**Scientist:** The target is an ANTAR domain-containing protein from Geodermatophilaceae, and the binder is a 67-residue minibinder.

Target: MSSSTLPRHRTRPRSASPTDAERVAALEAEVDQLRTAMASRACIEQATGILMLLTTCTDRAAFDLLAHISGHTHRKVRDIADELTRSASGVAELPADVCAILRDACPPGGR

Starting binder: MSRRERRRRRRYRRAIYRILRDARRRGGASPAAIAQAQDLLLDFIDEFPGQGDEAYELYEAIREAAR

A model of the two together, with the target as the first chain:
């Protein structure tokens, strides 16, 4: 003699189905992540190219200089690359500490 | 360099090469895979700025995978 018990105010929990707006937002976030990642890659290549021009050094020396600046200024490599790119396009000036390292670390002409 | 730092460096290297190897097995590196490897490289350089040789080796490996 069992009695059935029906939950009157609760249906079974719905599985979470994102709305179309939620799906669009997730895709837009994913696209932004990919754009940022691709910009990060281009940023290193652009920064090394700028450094090669500024210091008349090899691609390898420019890469080493980028990492060196990061360690000495406590700036992230990505941030230094952004400043170099903005400086090269005339949008901003290089931070003074970065500029000083460039002149000291790889002076043109050696002497 | 401490043993702990050496272990963390190896972990970065291992993680980057795992991404690149998996991408190669799939017939090529997707933009997402390259982005993931690049993010790890940026973190490596920020944490180990004195390891330029290793950082450049990893950079070249990522560039080769992206070709």
């Amino acid at each position: 003699m069992s009695s059935s018990t029906l939950p009157r105010h609760r249906t079974r929990p719905r599985s979470a189905s994102p709305t179309d707006a939620e799906r669009v937002a997730a895709l837009e976030a994913e696209v932004d992540q990919l754009r940022t990642a691709m910009a990060s890659r281009a940023c290193i290549e652009q920064a090394t190219g700028i450094l090669m021009l500024l210091t008349t050094c090899t691609d390898r020396a420019a890469f080493d200089l980028l990492a060196h600046i990061s360690g000495h200024t406590h700036r992230k490599v990505r941030d230094i690359a952004d400043e170099l790119t903005r400086s090269a396009s005339g949008v901003a000036e290089l931070p003074a500490d970065v500029c000083a390292i460039l002149r000291d670390a790889c002076p043109p002409g050696g002497r | 360099m401490s043993r702990r730092e050496r272990r963390r460096r190896r972990r970065y290297r291992r993680a980057i090469y795992r991404i690149l190897r998996d991408a190669r097995r799939r017939g090529g590196a997707s933009p997402a895979a390259i982005a993931q490897a690049q993010d790890l490289l940026l973190d490596f350089i920020d944490e180990f700025p004195g390891q330029g040789d290793e950082a450049y080796e990893l950079y070249e490996a990522i560039r080769e995978a992206a070709r």

Where do they meet?

**Colleague:** On a mostly helical target surface, where nonpolar Ile44, Phe63 and Val77 lie among charged residues such as Arg41, Glu45, Asp59 and Arg60. The binder presents its second and third helices. All structures, and all verdicts on whether binding rises, falls or holds, are computed rather than measured.

**Scientist:** Each trial modifies the incumbent, the best design so far. What does I45T do in helix 2?

**Colleague:** Predicted binding is weaker. Binder Ile45 rests against the target's Phe63, Ala67 and Val77, a patch that probably suits smaller, polar threonine poorly. The variant has no reliable pose to confirm that.

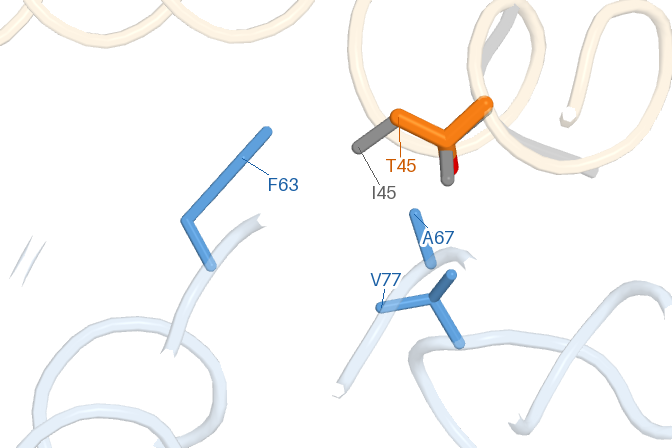
I45T near target Phe63, Ala67 and Val77, with the old side chain gray, the new one orange and target residues blue. Each close-up shows one of several predicted models, with close polar atoms joined by dashes; some don't hold up in repeat predictions, and the text doesn't count them.

**Scientist:** And L42I, on the same helix?

**Colleague:** A predicted gain, making this the incumbent. Isoleucine keeps leucine's contacts with target Ile44 and Val77 and adds Ser40 and Cys43. Branching nearer the backbone may fit this surface better.

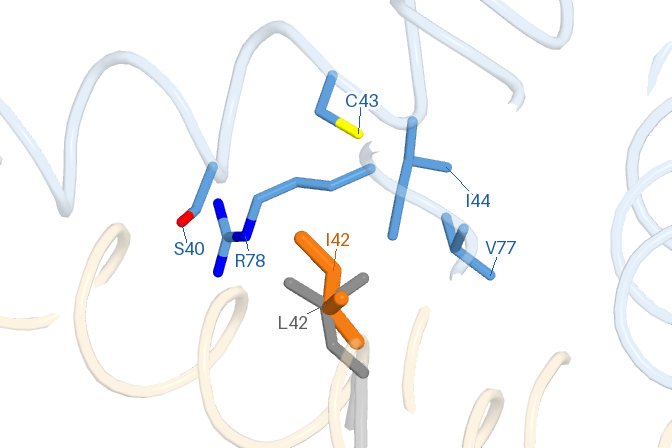
L42I among target Ser40, Cys43, Ile44 and Val77.

**Scientist:** What about I34Q, earlier in helix 2?

**Colleague:** Predicted binding is about the same, so the incumbent stays. Glutamine gives up isoleucine's contact with target Arg41, which apparently contributes little.

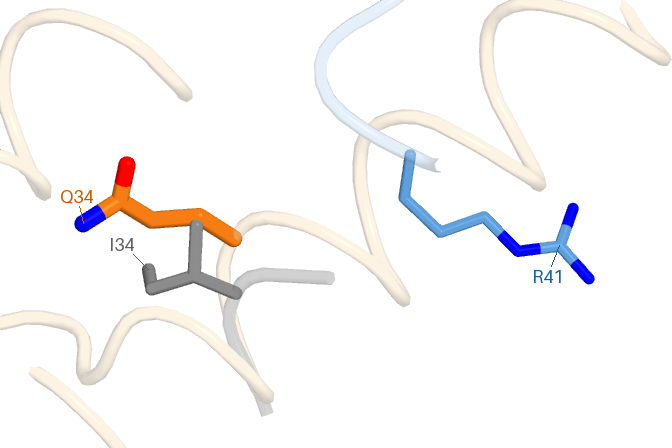
I34Q beside target Arg41.

**Scientist:** Y59K, in helix 3?

**Colleague:** It is predicted to bind more weakly. Lysine still meets target Phe63 and forms a salt bridge with Asp59, but loses Ile44. The charge pair seems a poor exchange for tyrosine's nonpolar surface.

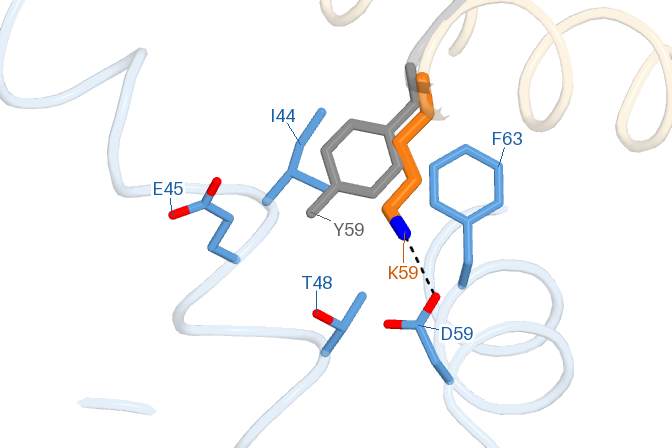
Y59K with target Ile44, Asp59 and Phe63.

**Scientist:** How does A55V fare, a turn away?

**Colleague:** A predicted loss. Both side chains touch target Phe63, so the contacts don't explain it; valine may simply be too bulky.

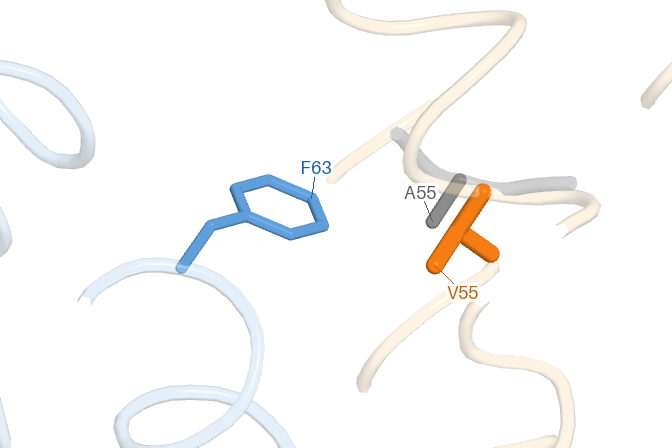
A55V beside target Phe63.

**Scientist:** P31M, early in helix 2?

**Colleague:** Little changes in predicted binding, and proline stays. It only grazes target Met38, while methionine lies against target Leu34 without evident benefit.

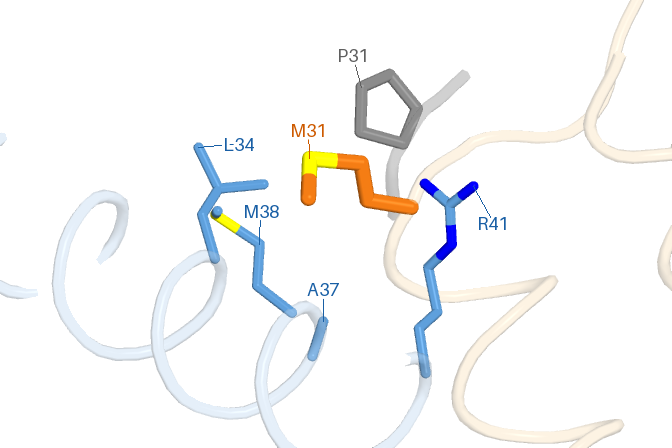
P31M near target Leu34 and Met38.

**Scientist:** What happens with Y56A in helix 3?

**Colleague:** A large predicted loss. Tyrosine lies against target Arg60 and Phe63, whereas alanine merely brushes Arg60 and Asp64. Contacts elsewhere slip too, including binder Pro49's with target Gly71, suggesting that the ring helps seat the whole binder.

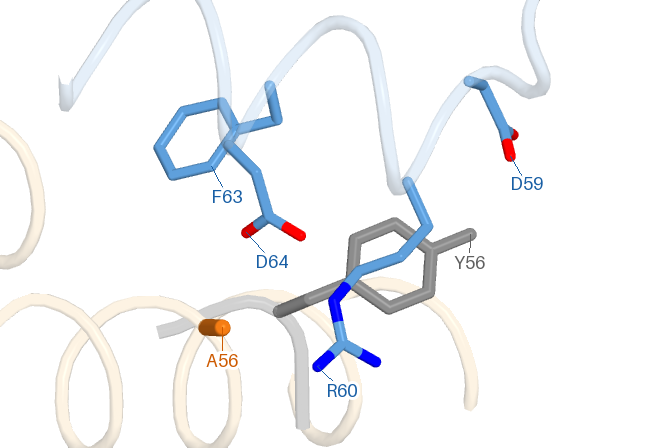
Y56A with target Arg60, Phe63 and Asp64.

**Scientist:** And D53G+Y56V, both on that helix?

**Colleague:** Predicted binding is far weaker, and no dependable pose emerges. The pair removes both the ring and binder Asp53's salt bridge to target Arg60, so their costs can't be separated.

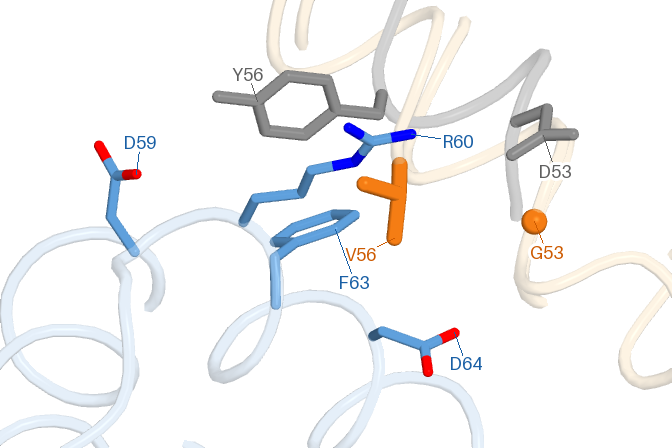
D53G+Y56V near target Arg60 and Phe63.

**Scientist:** Y56M alone?

**Colleague:** This too is predicted to bind far more weakly, with its placement uncertain. Since methionine is sizeable and nonpolar, the surface at target Arg60 and Phe63 probably needs something more specific, such as tyrosine's flat ring.

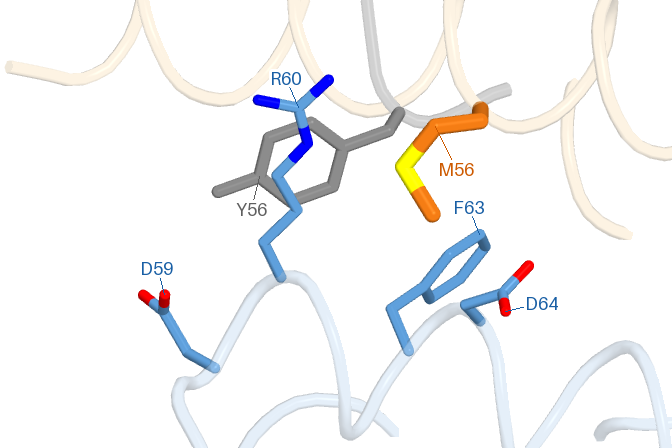
Y56M near target Arg60 and Phe63.

**Scientist:** Back in helix 2, what does I42H do?

**Colleague:** It weakens predicted binding. Histidine keeps target Ile44 and hydrogen-bonds to Arg78, but loses Ser40, Cys43 and Val77. The polar bond apparently cannot repay isoleucine's close fit.

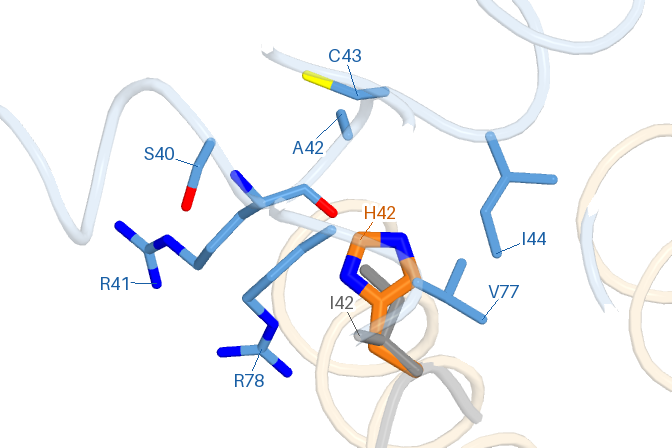
I42H among target Ser40, Cys43, Ile44, Val77 and Arg78.

**Scientist:** Q38M+L41N, on the same helix?

**Colleague:** Predicted binding holds roughly level, and neither replacement is kept. Methionine retains glutamine's contact with target Arg41 and adds Ile44, while asparagine loses leucine's contact with Ile44 and just skims Phe63. The effects might offset each other.

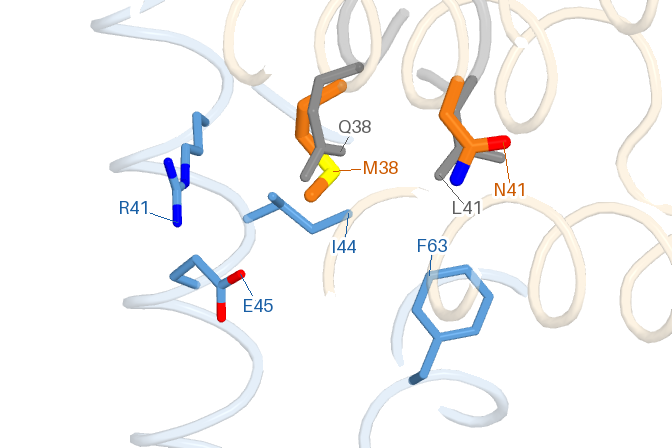
Q38M+L41N with target Arg41, Ile44 and Phe63.

**Scientist:** What about Q38Y?

**Colleague:** It is predicted to bind far more tightly and becomes the incumbent. Tyrosine keeps target Arg41, adds Ser40 and hydrogen-bonds to Glu45, which binder Tyr59 now bonds to as well. A broad ring with a polar tip seems well matched to this partly charged patch.

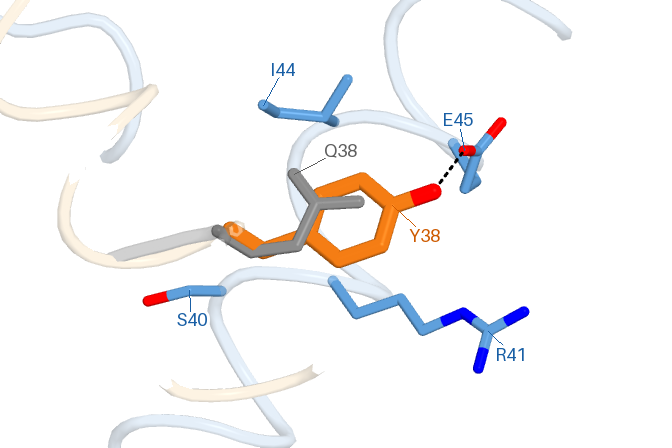
Q38Y with target Ser40, Arg41 and Glu45.

**Scientist:** A66R, near the end of helix 3?

**Colleague:** Predicted binding is weaker. Alanine hardly reaches target Arg41. Arginine forms a salt bridge with target Glu45 but brings its positive charge against Arg41, and that repulsion may dominate.

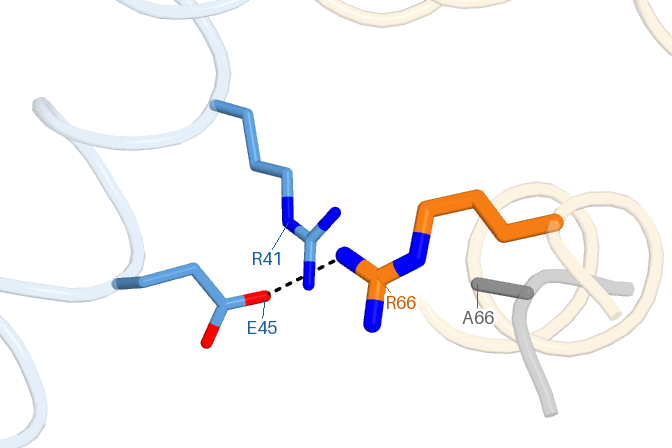
A66R beside target Arg41 and Glu45.

**Scientist:** And A35S+Y59L, spanning both helices?

**Colleague:** Predicted binding is stronger, and both join the incumbent. Serine trades alanine's contacts with target Ala37 and Met38 for a hydrogen bond to Ala37's backbone. Leucine keeps target Phe63 but releases Ile44 and Glu45, while binder Tyr56 gains a hydrogen bond to target Asp59. Neither replacement can be credited alone.

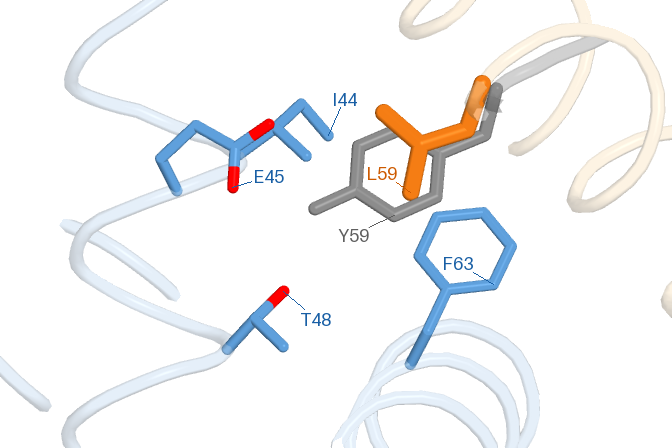
Y59L with target Ile44, Glu45 and Phe63.

**Scientist:** What does I42L, restoring the original residue, do now?

**Colleague:** It brings a predicted loss. Leucine touches the same target residues as isoleucine, so those contacts don't explain it. Binder Asp46 does lose a contact with target Val77 that first appeared with isoleucine, hinting at a subtle difference in seating.

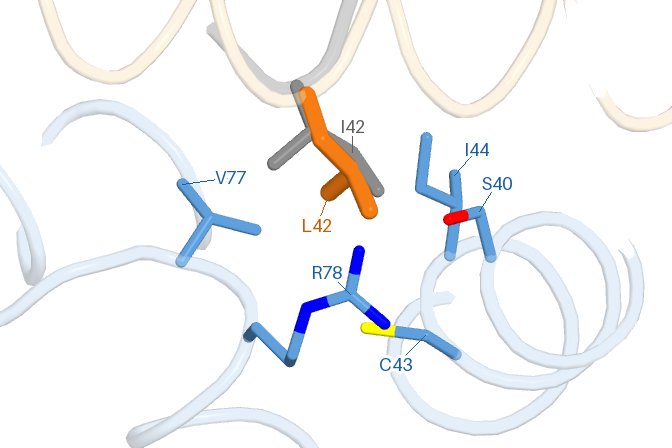
I42L among target Ser40, Cys43, Ile44, Val77 and Arg78.

**Scientist:** I42Q+D46L, a turn apart in helix 2?

**Colleague:** Predicted binding is much weaker. Glutamine bonds to the backbone of target Arg78 but abandons Ser40, Cys43 and Ile44. Leucine meets target His74, giving up aspartate's contacts with Lys76 and Val77, including a backbone hydrogen bond its side chain cannot make. Either replacement, or both, could be responsible.

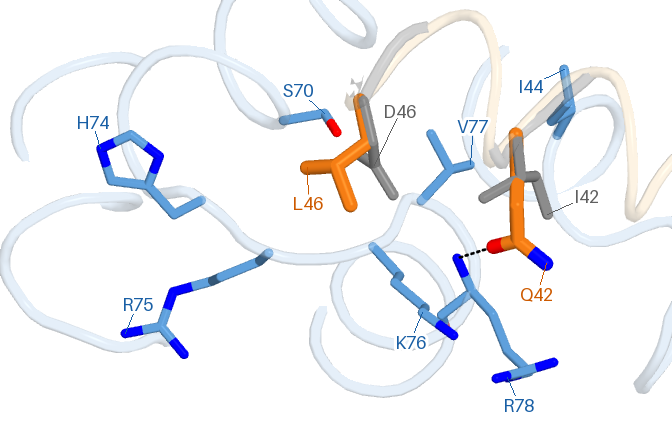
I42Q+D46L near target Ile44, His74, Lys76, Val77 and Arg78, with the old binder overlaid on the new pose.

**Scientist:** A32V, early in that helix?

**Colleague:** No appreciable predicted change, so the incumbent stands. Alanine has no consistent partner, and valine only brushes target Leu34.

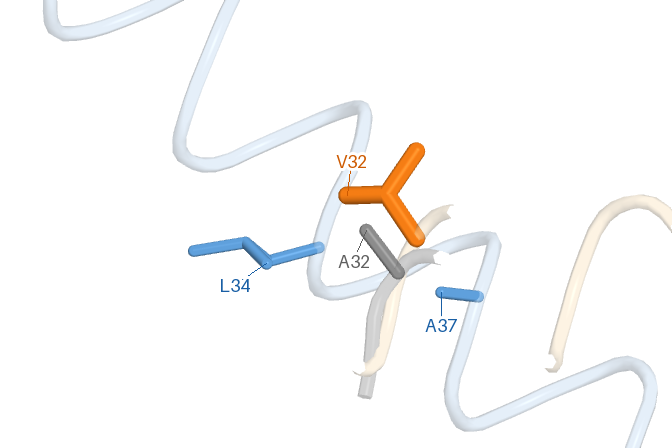
A32V near target Leu34 and Ala37.

**Scientist:** And I34K+R63A, in helices 2 and 3?

**Colleague:** A large predicted loss. Neither new side chain holds a target contact. Binder Ile34 only grazes target Arg41, but binder Arg63 forms salt bridges with target Glu45 and Asp59. These vanish, as does binder Tyr38's hold on target Ile44 and Glu45. Losing arginine is the likelier cause, though this trial doesn't isolate it.

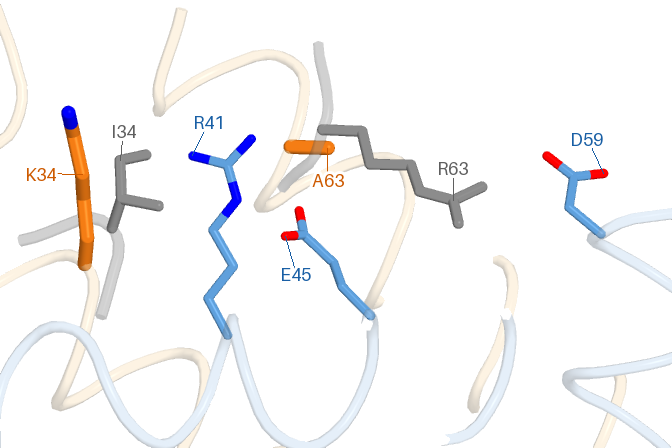
I34K+R63A with target Arg41, Glu45 and Asp59.

**Scientist:** Which design is best overall?

**Colleague:** The one carrying A35S+Q38Y+L42I+Y59L. It is predicted to bind far more tightly than the start, with a confidently modelled interface.

Final binder: MSRRERRRRRRYRRAIYRILRDARRRGGASPAAISQAYDLLIDFIDEFPGQGDEAYELLEAIREAAR

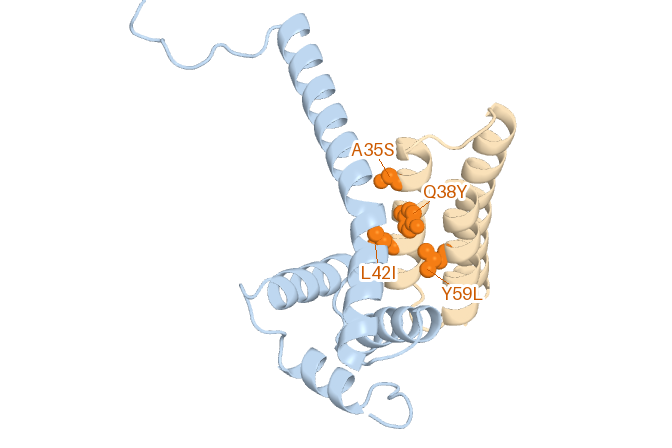
The final complex, with the target pale blue, the binder pale orange and side chains that differ from the start as orange spheres.

**Scientist:** So what does this target want from a binder?

**Colleague:** On binder helix 2, the predictions favor Tyr38 lying across target Arg41 and bonding to Glu45, with nonpolar isoleucines at 42 and 45 covering target Ile44, Val77 and Phe63. On helix 3, they favor Tyr56 against target Arg60 and Phe63, and a small alanine at 55. Binder Ser35 and Leu59 are favored as a pair.

Charged binder residues surround this core: Asp39 pairs with target Arg78, Asp46 with the backbone of Val77, Asp53 with Arg60, and Arg63 with Glu45 and Asp59. Their individual worth is less certain, since none is replaced alone.

The predictions argue against replacing binder Tyr56, adding positive charge beside target Arg41, or trading nonpolar contact for polar groups at binder positions 42, 45 and 59, even when a new hydrogen bond or salt bridge results.